Biochemist: The target is the minor tail protein from Fromanvirus, possibly just one domain of it: MQLAFLELTDTNNGATGWVNVEQIASVVDVPEVGTLVTGSFGTVTVAEPAADILTKITDLVNQVND

The starting minibinder is: PKTVTLDDGRTVATIFPARDDDGRPVIEVDVRDGGRVAVARYPAPVASDEPEIDAVARWVDDDELAVDVDVEGRPATAVLQRLPEQ

The two are predicted to dock like this:
């Protein structure tokens, strides 16, 4: 069983939520907009750079493999 | 459109201008691995039908592909998770 949720803070309203990393389809760093995290839940715009989001996703996935 | 083949000689990323459901210009990144496609889109103010696109694609992990895109001097990095084997 994989419990891999990524905490995201939406820059539009400042709300913090968690998304299942299995549902993330893409992460796009757009300099004029922010980092767009898109999946079946829709799109969340976050302030963290895409590299930070990628690292968090990778760390969560690696927890299962350890 | 710009096409990039990765080091495995099999995975191909295609980057091209498109429009979202509201008609706003976006850049679309389609990554194909055999019969499966992973897609990323992001808003981009592109005025031309044939914008200058440069792209480099690289594996970040076994399941993650990063495509560094530059459209007329506007950089973006699209990371597509889970290139499906299905």
């Amino acid at each position: 069983m994989q419990l891999a949720f990524l905490e995201l803070t939406d820059t539009n309203n400042g709300a913090t939520g968690w998304v299942n990393v299995e549902q993330i389809a893409s992460v796009v760093d757009v300099p004029e907009v922010g980092t767009l995290v898109t999946g079946s839940f829709g799109t969340v715009t976050v302030a963290e750079p895409a590299a930070d989001i990628l690292t968090k996703i990778t760390d969560l996935v690696n927890q299962v493999n350890d | 459109p710009k096409t990039v083949t990765l080091d495995d000689g099999r995975t191909v990323a295609t980057i091209f201008p498109a429009r979202d459901d509201d008609g706003r210009p976006v850049i679309e990144v389609d990554v194909r691995d055999g019969g499966r496609v992973a897609v990323a889109r992001y808003p981009a103010p592109v005025a031309s039908d044939e914008p200058e696109i440069d792209a480099v694609a690289r594996w970040v992990d076994d399941d993650e592909l990063a495509v560094d895109v530059d459209v007329e001097g506007r950089p973006a990095t699209a990371v597509l998770q889970r290139l499906p084997e299905q």

Structural biologist: Every structure and change in binding we discuss is a computed prediction, not a measurement.

Biochemist: Is the binder's E64K mutant worth pursuing for binding?

Structural biologist: Not for binding, which is predicted to be about unchanged. Reversing the charge at this site on binder strand 6 leaves the design without a reliable docking position, as before. The start remains the running best.

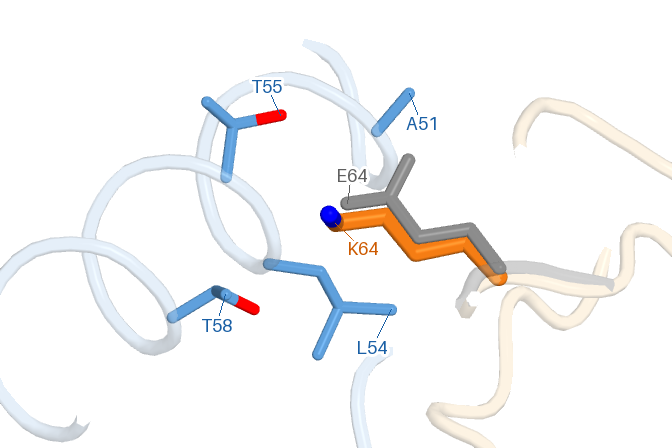
E64K near target Ala51, Leu54, Thr55 and Thr58, with the old binder overlaid on the new pose (old side chain gray, new orange, target residues blue). Each close-up shows one of several predicted models, with close polar atoms joined by dashes; only those that persist from model to model count as bonds in the text.

Biochemist: Is E64W a gain-of-affinity mutation?

Structural biologist: Yes, predicted affinity improves, making this the running best. The binder now docks convincingly, with Trp64 against target Ile24, Leu54 and Ile57. A broad indole ring probably suits that hydrophobic patch better than either charged side chain.

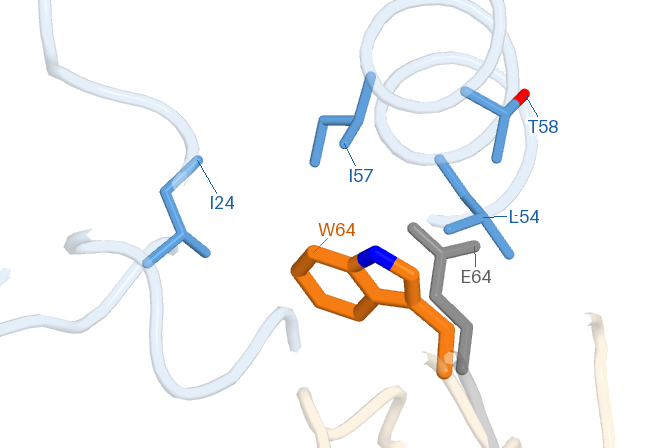
E64W with target Ile24, Leu54, Ile57 and Thr58.

Biochemist: Does R41M hurt binding?

Structural biologist: Yes, it badly hurts predicted binding. Binder Arg41, on strand 4, only grazes target Val28, yet with methionine no dependable pose emerges. So faint a contact doesn't explain the loss.

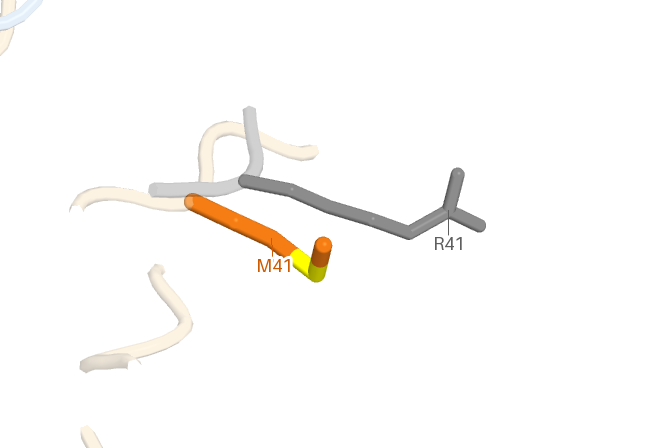
R41M, with no target residue near enough to draw.

Biochemist: Would W64A outcompete the running best for the target?

Structural biologist: No, it is expected to lose by a wide margin. Alanine removes the ring that covers target Ile24, Leu54 and Ile57, and the docking becomes uncertain again, suggesting that Trp64 anchors the binder.

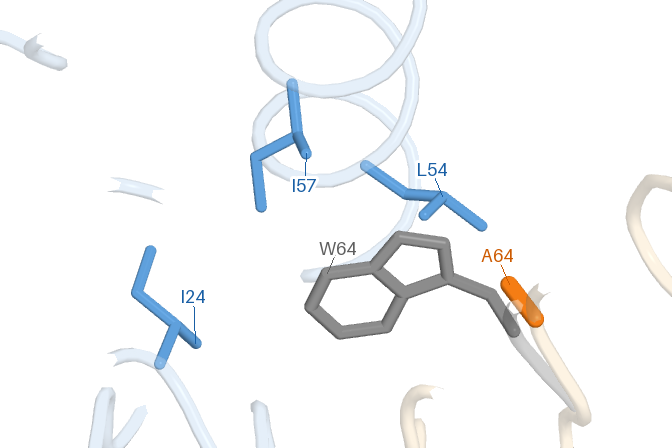
W64A overlaid on the earlier design's pose, with target Ile24, Leu54 and Ile57.

Biochemist: Judge the L83R mutant: does binding drop?

Structural biologist: No, predicted binding climbs, and L83R joins E64W in the running best. Leu83, in a binder loop, has no lasting contact, whereas arginine hydrogen-bonds to the backbone of target Glu22 and Ile24. Its long side chain offers donors that leucine lacks.

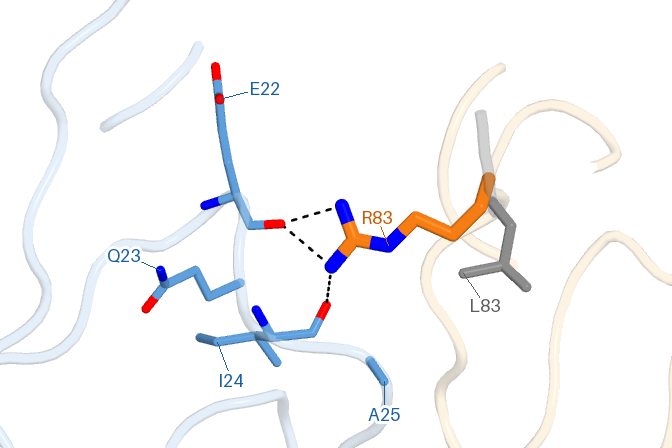
L83R with target Glu22, Gln23, Ile24 and Ala25.

Biochemist: Is A78F worth pursuing?

Structural biologist: No, it is predicted to bind worse. Either residue on binder strand 7 rests against target Val28, but with phenylalanine, binder Trp64 loses target Leu54. The added bulk may shift the fit.

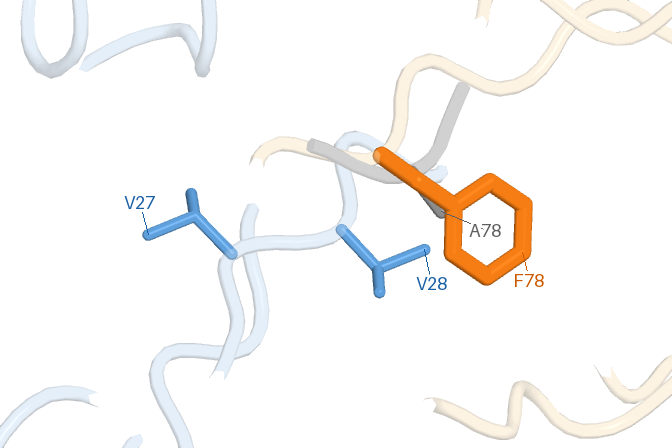
A78F with target Val27 and Val28.

Biochemist: Does R83A gain affinity?

Structural biologist: No, it reduces computed affinity. The hydrogen bonds to the backbone of target Glu22 and Ile24 disappear, and alanine's methyl group makes no stable contact in their place.

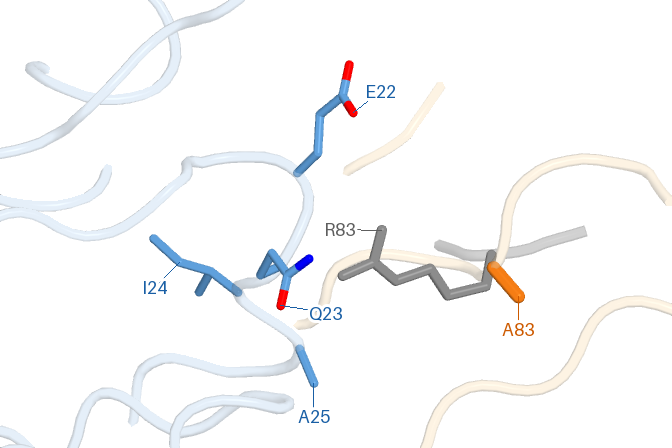
R83A with target Glu22, Gln23, Ile24 and Ala25.

Biochemist: Does D61N hurt binding?

Structural biologist: No, it is predicted to help, and the running best now carries it too. On binder strand 5, aspartate and asparagine both just brush target Thr58. Removing a negative charge may suit this acidic target, but the contacts show no cause.

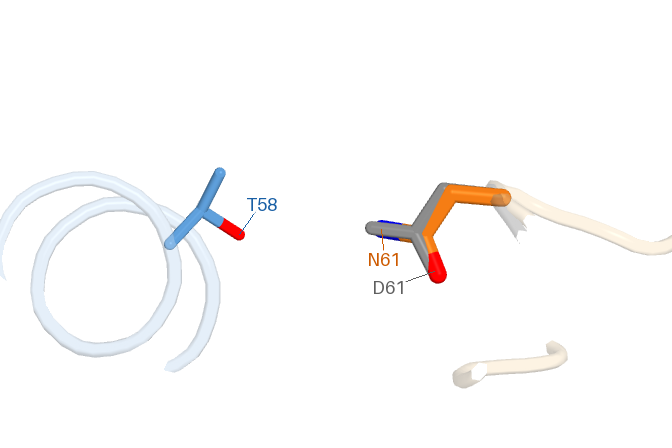
D61N with target Thr58.

Biochemist: Would L80W outcompete the running best?

Structural biologist: No, it is expected to lose heavily. Binder Leu80, on strand 7, only skims target Ala25 and Ser26, and the mutant has no trustworthy pose. There may be too little room for tryptophan.

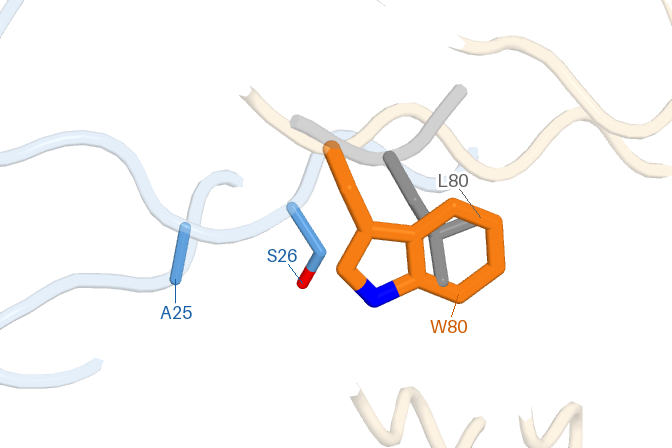
L80W with target Ala25 and Ser26.

Biochemist: Judge P75Y: does binding drop?

Structural biologist: Yes, modelled binding drops. Like proline, tyrosine at this strand 7 site hardly reaches target Asp29 and Pro31. The ring adds no packing, while binder Val79 loses its packing against target Val27.

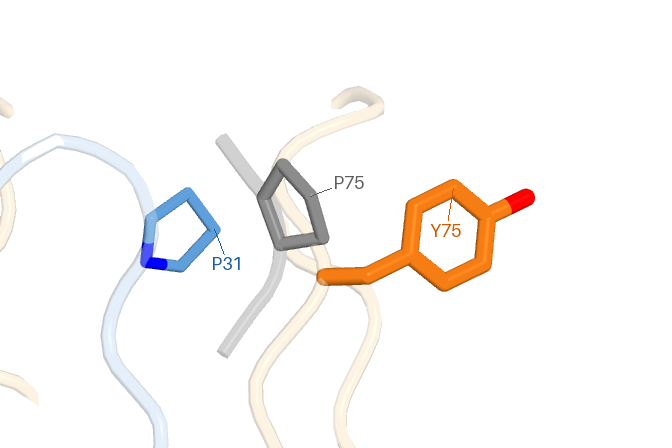
P75Y with target Pro31.

Biochemist: Is W64Y worth pursuing?

Structural biologist: No, its predicted binding is weaker. Tyrosine keeps target Leu54 and Ile57 but misses Ile24, perhaps because its ring is smaller. Binder Gln81 gains packing against target Ala25, while binder Val79 loses its packing against target Val27.

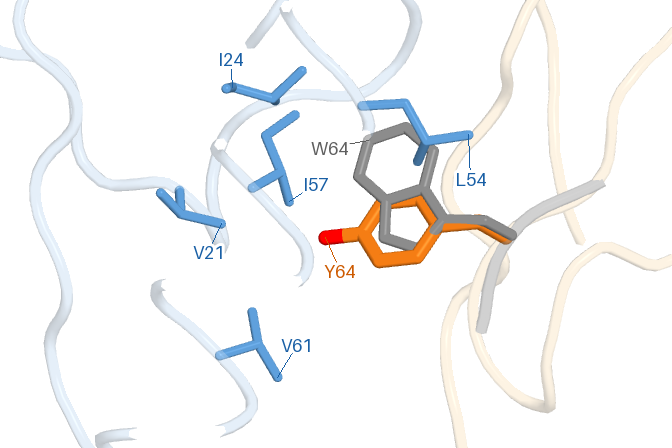
W64Y with target Val21, Ile24, Leu54, Ile57 and Val61.

Biochemist: Is R83V a gain-of-affinity mutation?

Structural biologist: No, predicted affinity falls sharply. In the running best, which now includes D61N, Arg83 no longer holds a persistent target contact, and valine makes none either. The damage may be indirect: binder Val79 stops packing against target Val27, and binder Gln81 loses its hydrogen bond to target Val21.

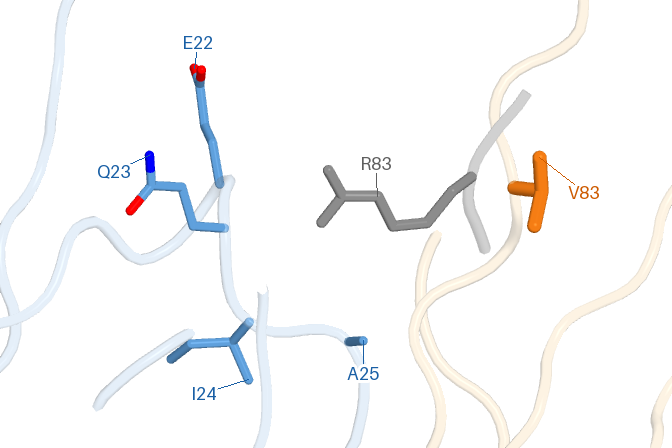
R83V with target Glu22, Gln23, Ile24 and Ala25.

Biochemist: Does R83A hurt binding with D61N present?

Structural biologist: Yes, the predicted harm is large here. Neither residue engages the target consistently, but the packing between binder Val79 and target Val27 goes again. Arginine's positive charge might favor the region around target Glu22, though the contacts don't establish that.

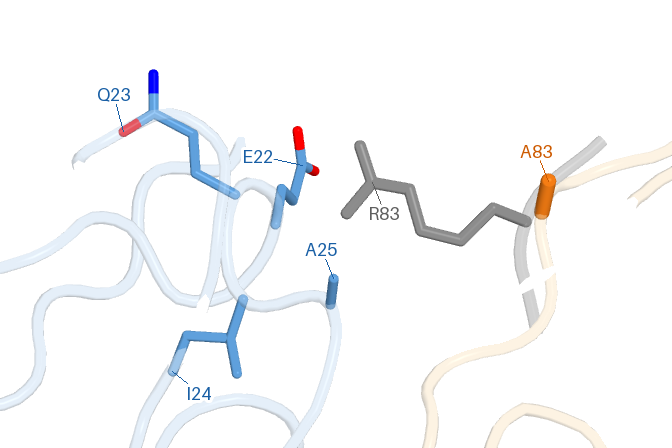
R83A with target Glu22, Gln23, Ile24 and Ala25.

Biochemist: Would Q81H outcompete the running best?

Structural biologist: No, it is expected to lose. Binder Gln81, on strand 7, hydrogen-bonds to the backbone of target Val21 and Ile24. Histidine keeps the Ile24 bond and the main-chain pairing with target Ala25, and adds packing against target Glu22, Ile24 and Ala25. That apparently cannot make up for losing the Val21 bond.

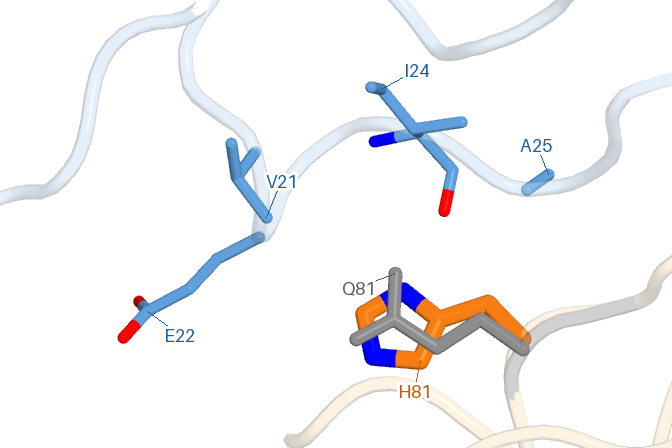
Q81H with target Val21, Glu22, Ile24 and Ala25.

Biochemist: Judge P75R: does binding drop?

Structural biologist: No, predicted binding holds steady, so the running best keeps proline. Both residues have only glancing contact with target Asp29 and Pro31, and no salt bridge appears despite the nearby aspartate.

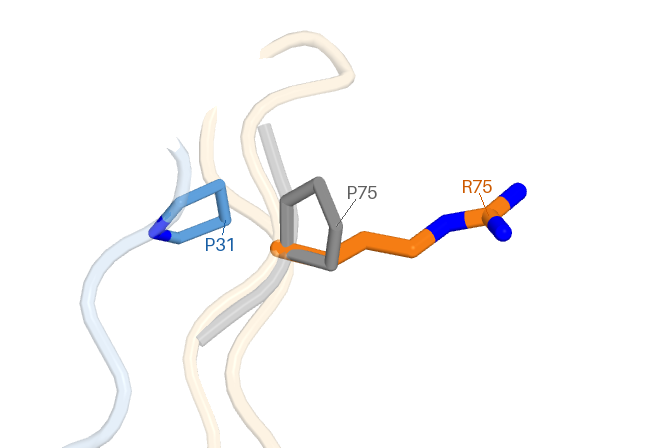
P75R with target Pro31.

Biochemist: Is W64I worth pursuing?

Structural biologist: No, it is predicted to bind far worse. Isoleucine loses target Ile24 and merely grazes Leu54, Ile57, Thr58 and Val61. Binder Gln81 also loses its bond to target Ile24, although binder Arg83 now leans on target Glu22. Hydrophobicity alone seems insufficient.

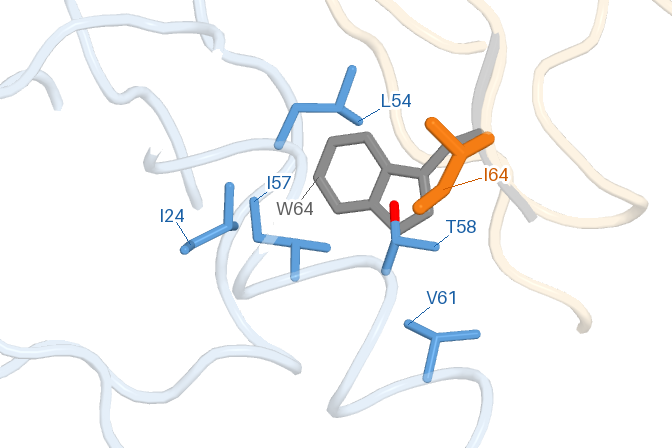
W64I with target Ile24, Leu54, Ile57, Thr58 and Val61.

Biochemist: Does T77I gain affinity?

Structural biologist: No, it lowers computed affinity. This strand 7 position pairs with target Asp29 through a main-chain hydrogen bond, which isoleucine preserves. Threonine's hydroxyl is gone, but the contacts leave the decline unexplained.

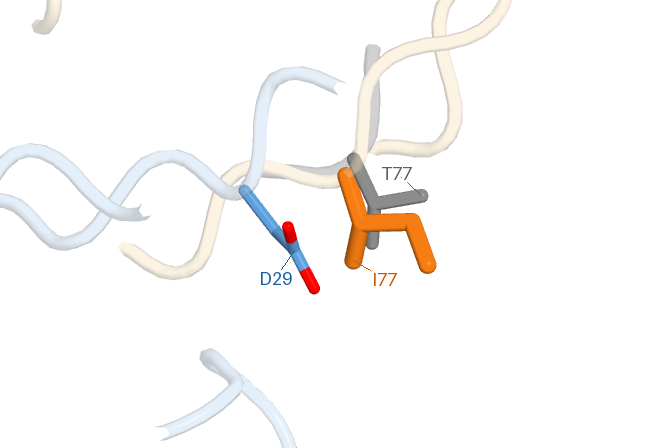
T77I with target Asp29.

Biochemist: Does W64M hurt binding?

Structural biologist: Yes, predicted binding suffers greatly. Methionine still meets target Leu54 and Ile57, but not Ile24. Binder Val79 loses its packing against target Val27, and binder Gln81 its bonds to target Val21 and Ile24. A flexible chain may brace the interface less well than a rigid indole.

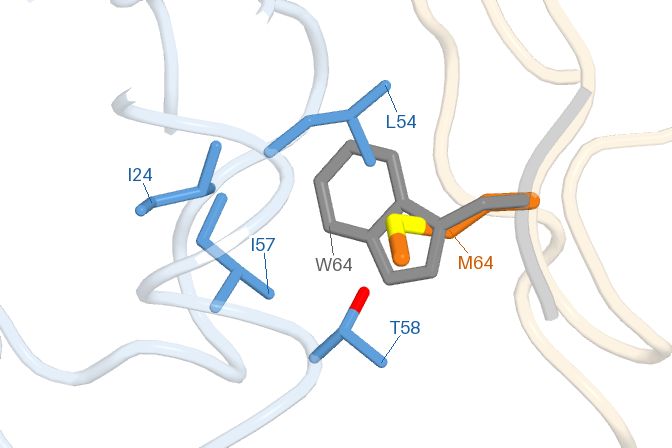
W64M with target Ile24, Leu54, Ile57 and Thr58.

Biochemist: Would Y42W outcompete the running best?

Structural biologist: Plausibly not; they look evenly matched in the predictions, so tyrosine stays. Either ring on binder strand 4 lies against target Val28 and Val30, and the larger one finds no new partner.

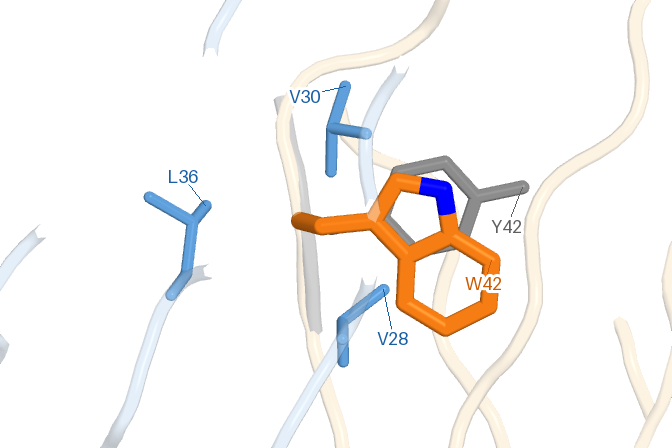
Y42W with target Val28, Val30 and Leu36.

Biochemist: Which design comes out best overall?

Structural biologist: D61N+E64W+L83R, which is predicted to bind far better than the start and has a confidently modelled interface: PKTVTLDDGRTVATIFPARDDDGRPVIEVDVRDGGRVAVARYPAPVASDEPEIDAVARWVNDDWLAVDVDVEGRPATAVLQRRPEQ

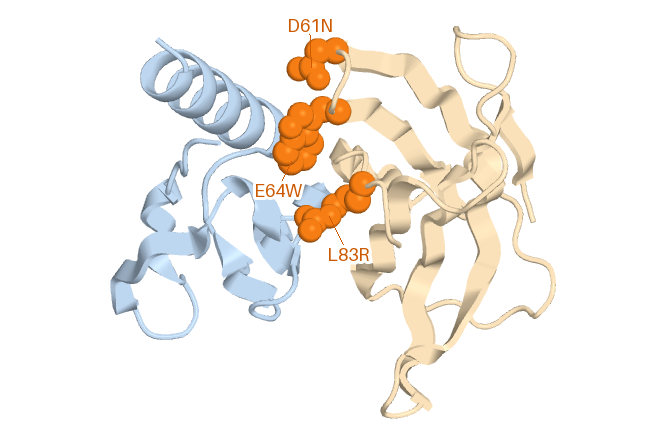
The final complex, with the target pale blue, the binder pale orange and side chains that differ from the start as orange spheres.

Biochemist: What does this target want from a binder?

Structural biologist: The predictions favor a paired strand with a large aromatic anchor beside it. Binder Thr77, Val79 and Gln81 make main-chain hydrogen bonds with target Asp29, Val27 and Ala25, respectively, while the glutamine's amide reaches the backbone of target Val21 and Ile24. Binder Trp64 spans target loop residue Ile24 and helix residues Leu54 and Ile57, and no alternative tried matches it.

Nonpolar packing surrounds these contacts. Binder position 42 takes tyrosine or tryptophan over target Val28 and Val30, and the binder's small Ala78 also meets Val28. Binder Pro43 sits against target Leu36, and binder Val60 and Val79 against target Leu54.

On the binder, the predictions also favor arginine at 41 and 83, asparagine over aspartate at 61, and threonine over isoleucine at 77, for reasons the contacts don't settle. They disfavor smaller or charged residues at 64, histidine at 81, and bulky aromatics at 75, 78 and 80 along the pairing strand.